Nanobody design against the pyocin activator protein PrtN

A loop valine, lying between a polar stretch of chain and a strand leucine, marked the binding site on the pyocin activator protein PrtN from Methylophilaceae. The binder was a nanobody of 116 residues. All structures and outcomes described here came from computation, and none was measured in an experiment.

Target sequence: MQNISSTIQILLARFNGQVLIPLVPASESVGIPAQTARNKLSNGTFPIPTVMIDSRRFIHISDLADFVDSRRASPAIMPEPNKNRRGARTKEVRMQEQGRV

Starting nanobody: QVQLQESGGGLVQAGGSLRLSCAASGNSFSTMALGWYRQAPGKEREFVAGILDSVPAYADSVKGRFTISRDNAKNTVYLQMNSLKPEDTAVYYCAAQDLRSVKLYWGQGTQVTVSS

Residues are numbered sequentially along each chain, not by an antibody scheme. At the start, binder Ala33, Leu52 and Leu99 surrounded that valine, target Val19, and binder Gln97 hydrogen-bonded to its backbone. The nanobody's CDR2 lay along the target helix bearing Ile8, Gln9, Leu12 and Ala13, while CDR3 reached the target's strand residues Leu20 and Phe58. Each variant was compared with its parent, the leading design at the time, and only improvements were carried forward.

Changing Gln97 to Met and Leu99 to Phe, both in CDR3, was predicted to be strongly deleterious. Methionine could not reproduce the glutamine's hydrogen bond to target Val19, and phenylalanine added bulk where the leucine had met target Val19 and Leu20. The variant had no reliable binding geometry, and the two effects could not be separated.

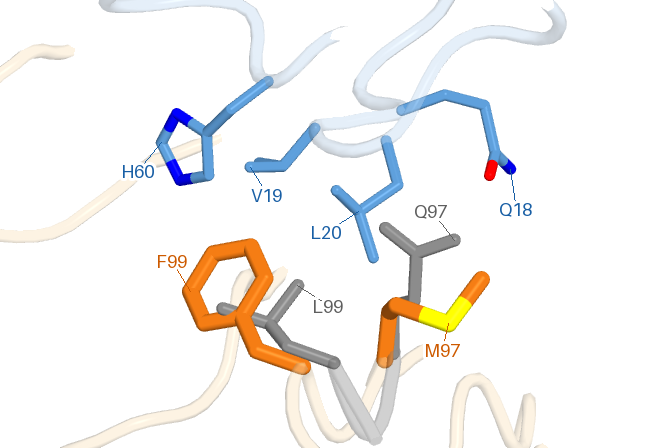
Gln97 to Met and Leu99 to Phe are overlaid on the parent's pose near target Gln18, Val19, Leu20 and His60, with old side chains gray, new ones orange and target residues blue. Throughout, dashed lines are the polar contacts of just the one model drawn; a bond that most other predictions lack is treated as absent in the text.

With Gln97 to Ile alone, the nanobody was expected to be a much weaker binder. Its position on the target became uncertain. Like methionine, isoleucine lacks an amide, which suggested that the target's Val19 backbone needed a polar partner here.

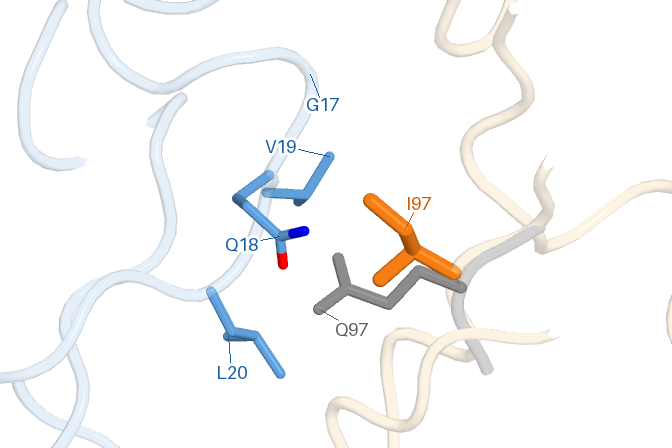
Gln97 to Ile is laid onto the parent's pose beside target Gly17, Gln18, Val19 and Leu20.

Leu52 to Ile in CDR2, combined with Leu99 to Phe, was predicted to bind more weakly. Both leucines had rested against target Val19, and no dependable pose remained. Either the earlier branching of isoleucine or the larger ring could have spoiled the fit.

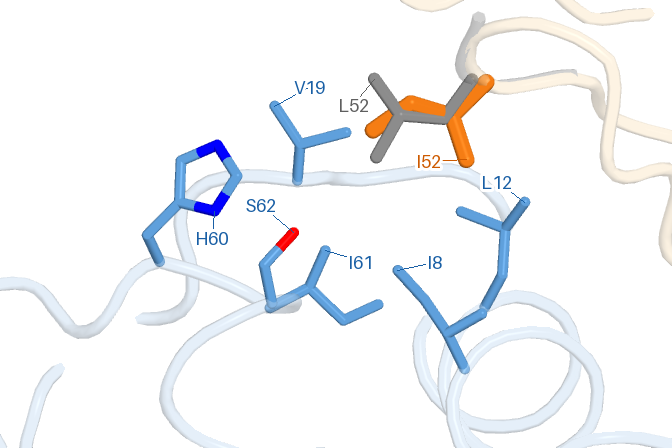
Leu52 to Ile is shown with target Ile8, Leu12, Val19, His60, Ile61 and Ser62.

Gly50 to Leu, in CDR2, was predicted to be deleterious. The glycine had only grazed target Leu12, and the variant could not be placed with confidence. Leucine may have reached too far for the space between the two proteins.

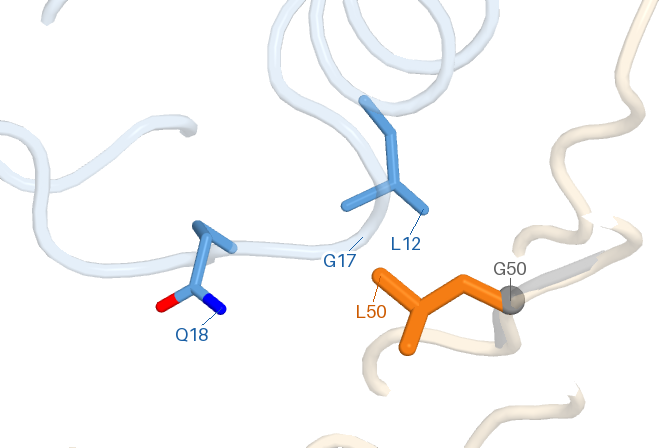
Gly50 to Leu is superimposed on the parent's pose near target Leu12, Gly17 and Gln18.

In CDR1, Ala33 to Phe gave what was expected to be a weaker binder. The alanine's methyl group had already been in contact with target Val19, so an aromatic ring probably crowded it, although the pose was too uncertain to tell.

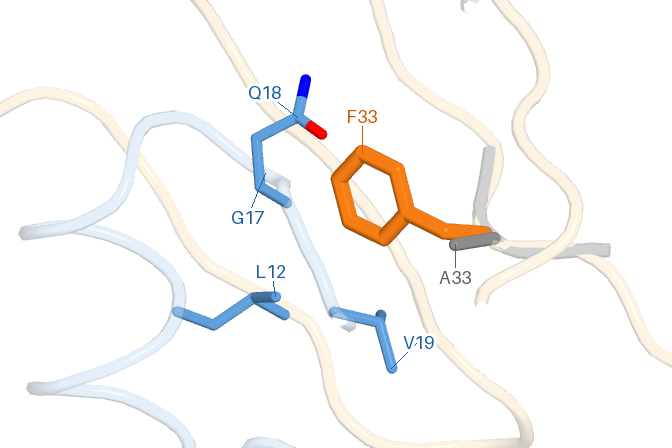
Ala33 to Phe is overlaid on the parent's pose with target Leu12, Gly17, Gln18 and Val19.

The Leu52 to Gly variant was predicted to bind far more weakly. It lost the side chain that had covered part of target Val19, and no convincing complex emerged. The loss of hydrophobic burial was a likely cause, perhaps compounded by a more flexible CDR2.

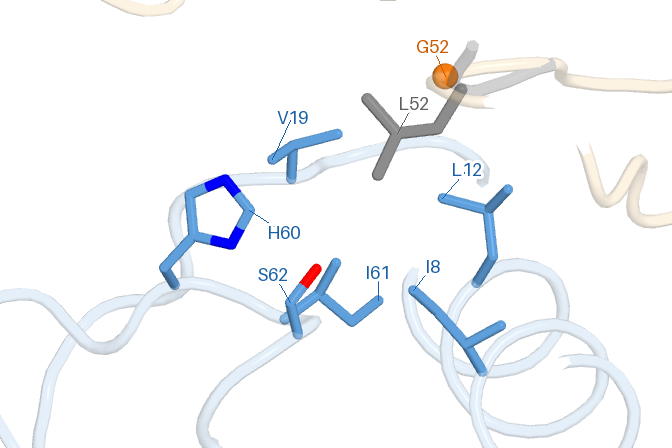
Leu52 to Gly is shown near target Ile8, Leu12, Val19, His60, Ile61 and Ser62.

Two CDR2 changes, Leu52 to Tyr and Ala57 to Arg, were together predicted to be highly deleterious. The original residues had made nonpolar contacts, the leucine with target Val19 and the alanine with target Leu12 and Ala13. Both replacements were larger and more polar, but the unresolved pose left it unclear which mattered.

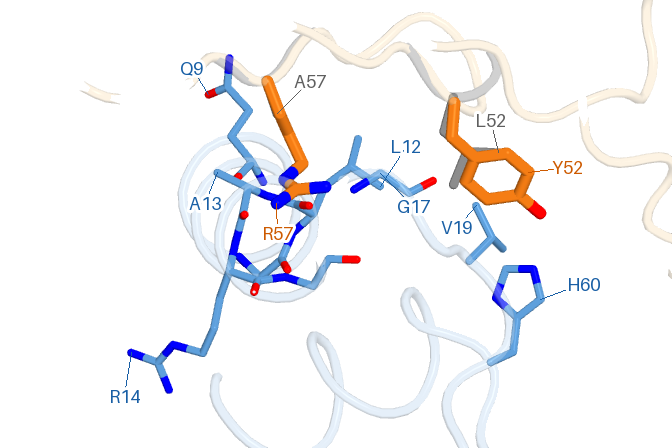
Leu52 to Tyr and Ala57 to Arg are laid onto the parent's pose among target residues including Gln9, Leu12, Ala13 and Val19.

Val102 to Asp, in CDR3, was expected to make a much weaker binder. The valine had sat against target Leu20 and Phe58, and the variant found no trustworthy pose. A carboxylate there would presumably have given up water without gaining a polar partner.

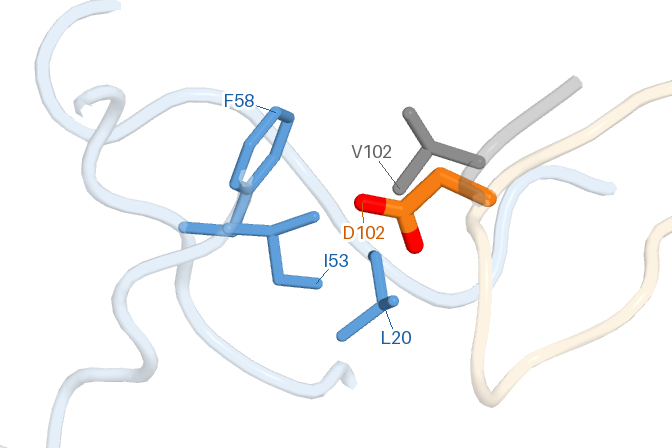
Val102 to Asp is overlaid on the parent's pose facing target Leu20, Ile53 and Phe58.

Val55 to Thr, in CDR2, was predicted to be neutral. The valine had contacted target Ile8 and Gln9, whereas the similarly shaped threonine kept only Gln9. The Ile8 contact therefore seemed to contribute little, and the parent was retained.

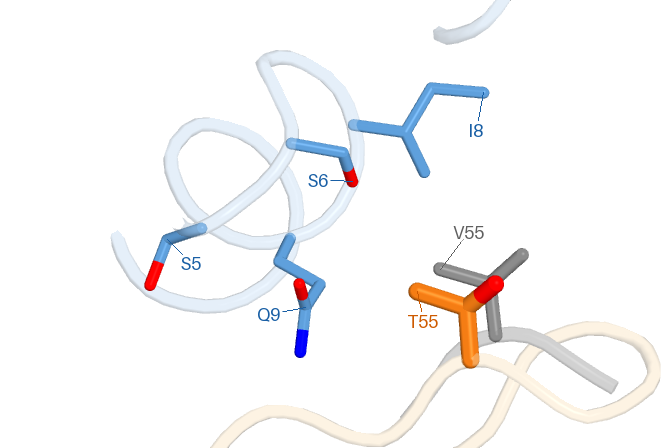
Val55 to Thr is shown beside target Ser5, Ser6, Ile8 and Gln9.

A variant pairing Gly50 to Leu with Val102 to Leu was predicted to bind much more weakly. It enlarged both the residue near target Leu12 and the one against target Leu20 and Phe58, leaving the binding mode undefined. Leu50 had been unfavorable alone, so this result could not establish how Leu102 would behave by itself.

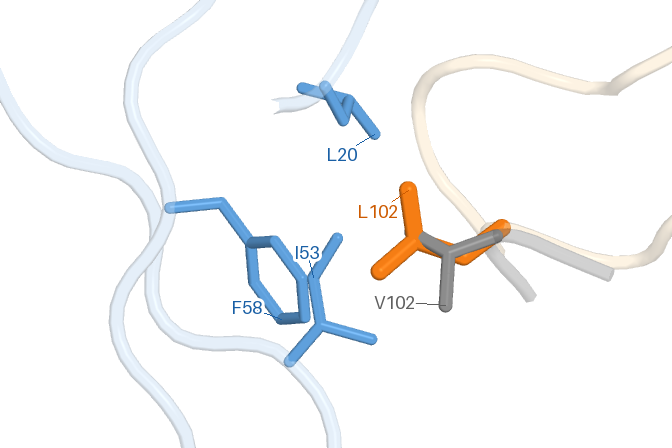
Val102 to Leu is superimposed on the parent's pose with target Leu20, Ile53 and Phe58.

Ala33 to Lys was predicted to be severely deleterious. It replaced a methyl group touching target Val19 with a long, charged chain, and no credible pose was obtained. As with phenylalanine, size was a plausible problem, here with the added cost of burying a charge.

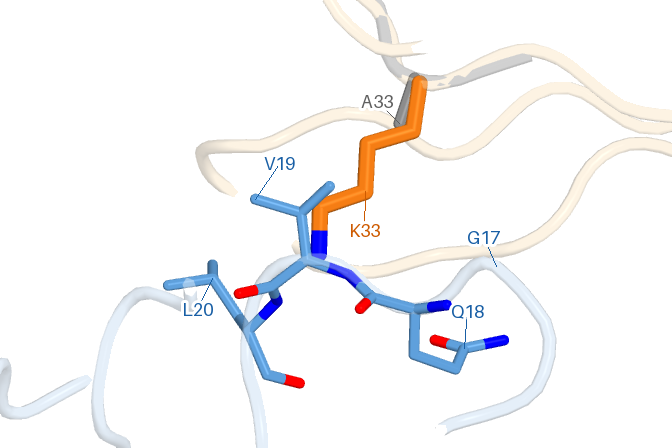
Ala33 to Lys is laid onto the parent's pose near target Gly17, Gln18, Val19 and Leu20.

Leu99 to Ser was predicted to be beneficial, and this variant became the parent. Where the leucine had pressed against target Val19 and Leu20, serine only brushed them and target His60. Binder Gln97 gained a close contact with target Val19, while binder Ala33 lost its own. The smaller residue may have let the glutamine settle against the target loop.

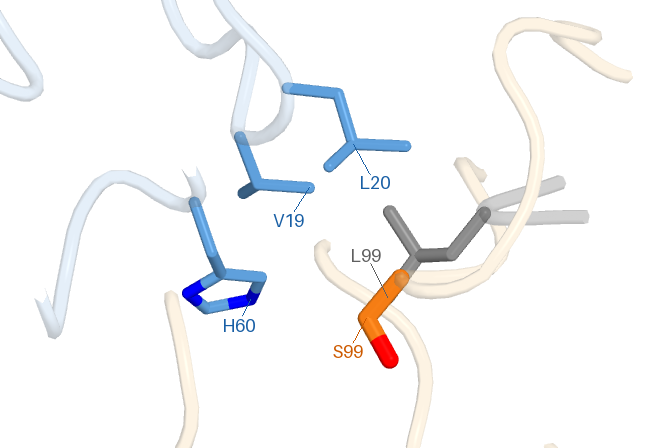
Leu99 to Ser is shown with target Val19, Leu20 and His60.

On that parent, Gly50 to Val was expected to give a stronger binder and was carried forward. A marginal contact with target Leu12 became close packing against Leu12 and Gly17, and the nanobody shifted. Binder Gln97 gained a hydrogen bond to the target's Gly17 backbone, binder Ala57 exchanged target Ala13 for Gln9, and binder Val55 left target Ile8. Valine apparently filled a gap that the longer leucine had overfilled, though leucine had been tested on a different parent.

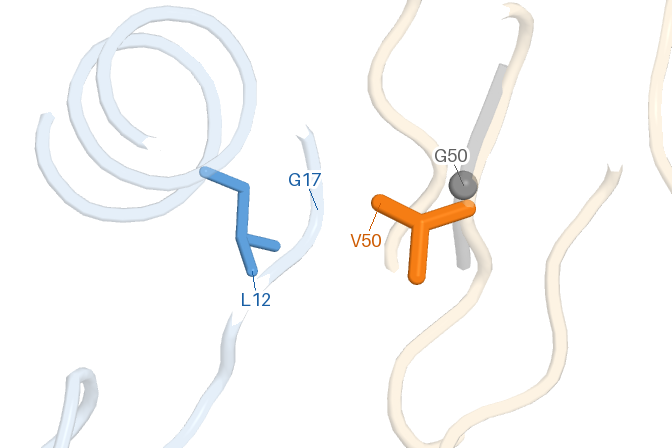
Gly50 to Val is shown against target Leu12 and Gly17.

Tyr58 to Phe in CDR2, together with Ser99 to Asn, was predicted to be neutral and was not kept. Either ring at binder position 58 just skimmed target Ala13. Asparagine, like serine, lay loosely by target Val19 and His60, and it also grazed Leu20. Neither change created a firm contact, consistent with the unchanged outcome.

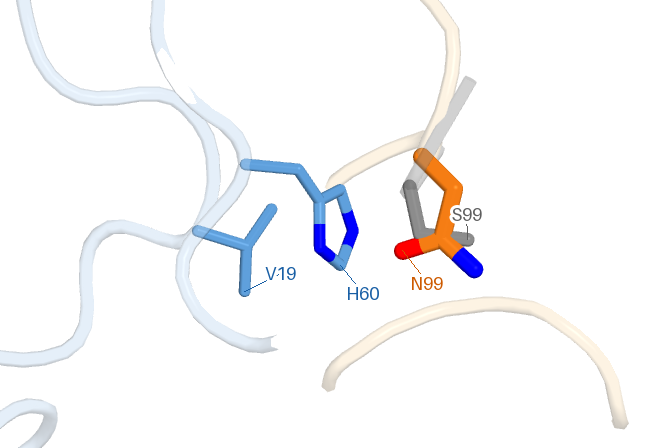
Ser99 to Asn is shown near target Val19 and His60.

With Asp98 to Tyr and Leu104 to Phe in CDR3, the nanobody was predicted to bind more tightly, and this became the new parent. Neither original residue had made lasting contact with the target. Tyr98 now lightly touched target Val19 and Leu20, and Phe104 lay against target Gln18. The ring on Gln18 was the more substantial contact, but the gain could be assigned only to the pair, which also removed a negative charge.

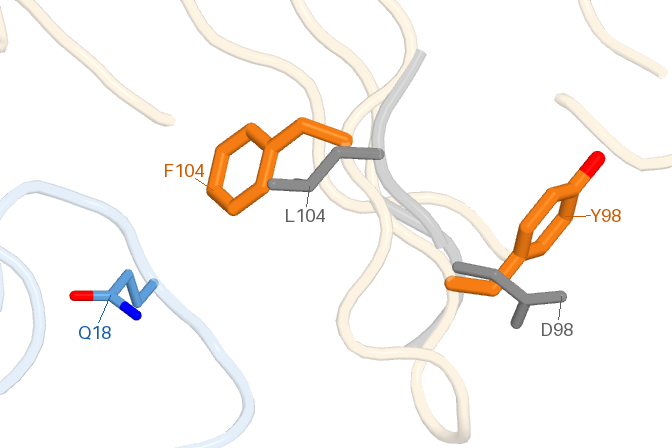
Leu104 to Phe and Asp98 to Tyr are shown with target Gln18.

Val102 to Leu, now alone, was predicted to be neutral, so valine stayed. Leucine preserved the contacts with target Leu20 and Phe58 and reached target Ile53, while binder Ser99 gained a hydrogen bond to target His60. These additions brought no clear benefit, but the patch appeared to accept either aliphatic residue in this parent.

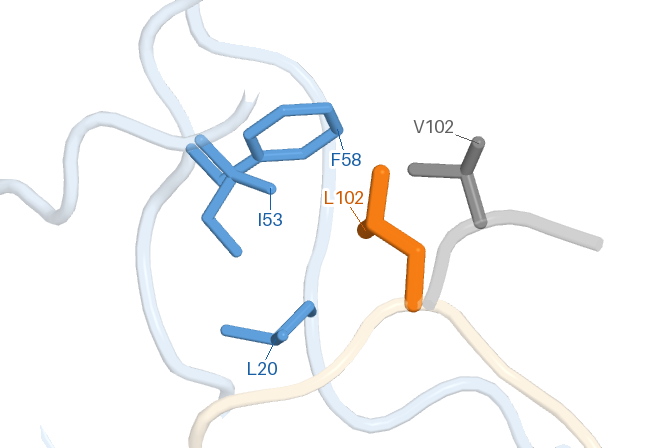
Val102 to Leu is shown facing target Leu20, Ile53 and Phe58.

The Tyr98 to Leu variant was expected to bind about as well as its parent and was set aside. Tyrosine had made glancing contact with target Val19 and Leu20, and leucine with Leu20 only. An aromatic ring thus seemed unnecessary here, although this did not test whether removing the original aspartate had helped.

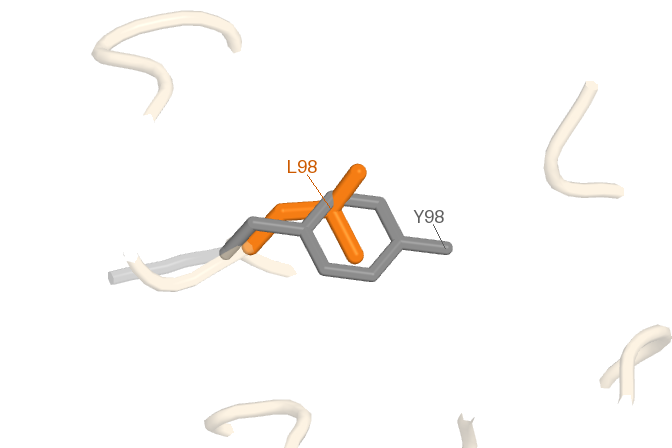
Tyr98 to Leu is shown with the parent laid onto the variant's pose and no target residue near enough to be drawn.

Ala33 to Val was predicted to be neutral, leaving the parent in place. Valine restored close contact with target Val19, which the alanine by then only grazed, and binder Leu52 gained contact with target Leu12. The position seemed to tolerate a small nonpolar residue, but the contacts did not explain why the added packing brought no gain.

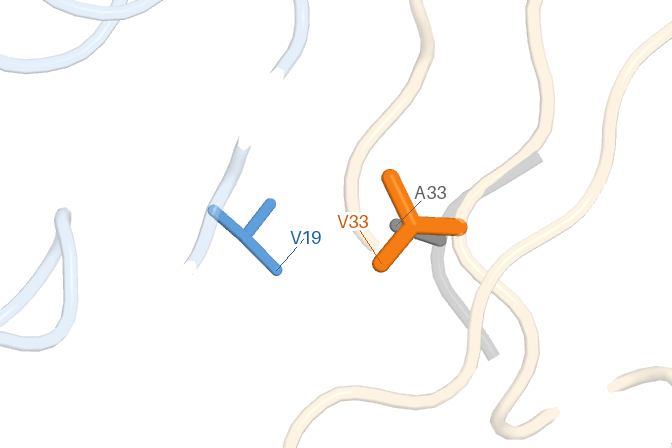
Ala33 to Val is shown beside target Val19.

The best design overall carried Gly50 to Val, Asp98 to Tyr, Leu99 to Ser and Leu104 to Phe. It was predicted to bind far more tightly than the starting nanobody, with a confidently modelled interface.

Final nanobody: QVQLQESGGGLVQAGGSLRLSCAASGNSFSTMALGWYRQAPGKEREFVAVILDSVPAYADSVKGRFTISRDNAKNTVYLQMNSLKPEDTAVYYCAAQYSRSVKFYWGQGTQVTVSS

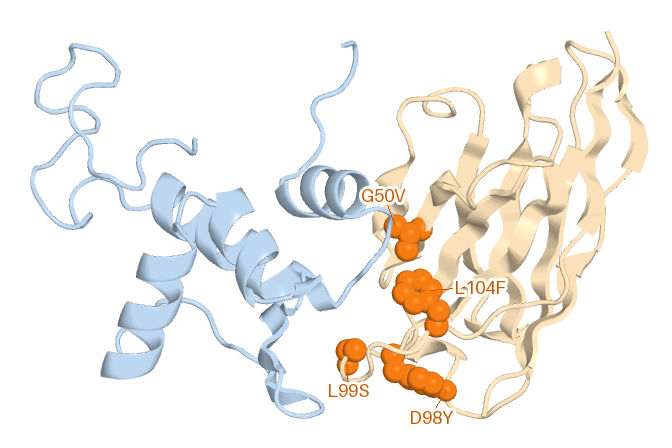
The whole final complex is shown with the target pale blue, the binder pale orange and the side chains that differ from the start as orange spheres.

The predictions favored a binder that gave the target loop from Asn16 to Val19 both polar partners and closely fitted nonpolar cover. Binder Gln97 hydrogen-bonded to the backbone of target Gly17 and Val19, binder Leu52 covered Val19, and binder Val50 fitted against target Leu12 and Gly17. Position 102 suited valine or leucine against target Leu20 and Phe58, and position 33 suited alanine or valine. Serine was preferred to leucine at 99, and Phe104 against target Gln18 was favored in combination with an uncharged residue at 98.

Several binder residues supported the final interface without ever being varied. Framework Tyr37 hydrogen-bonded to the target's Asn16 backbone, Phe47 lay over target Ala13, Asn16 and Gly17, Lys63 bonded to target Ser5, and the Pro56 backbone bonded to target Gln9. The predictions argued against a nonpolar replacement for Gln97, removal of the Leu52 side chain, leucine at 50, a large or charged residue at 33, and a negative charge at 102. Phenylalanine at 99, tyrosine or isoleucine at 52 and arginine at 57 appeared only in unfavorable pairs, so they remained suspect without being individually ruled out.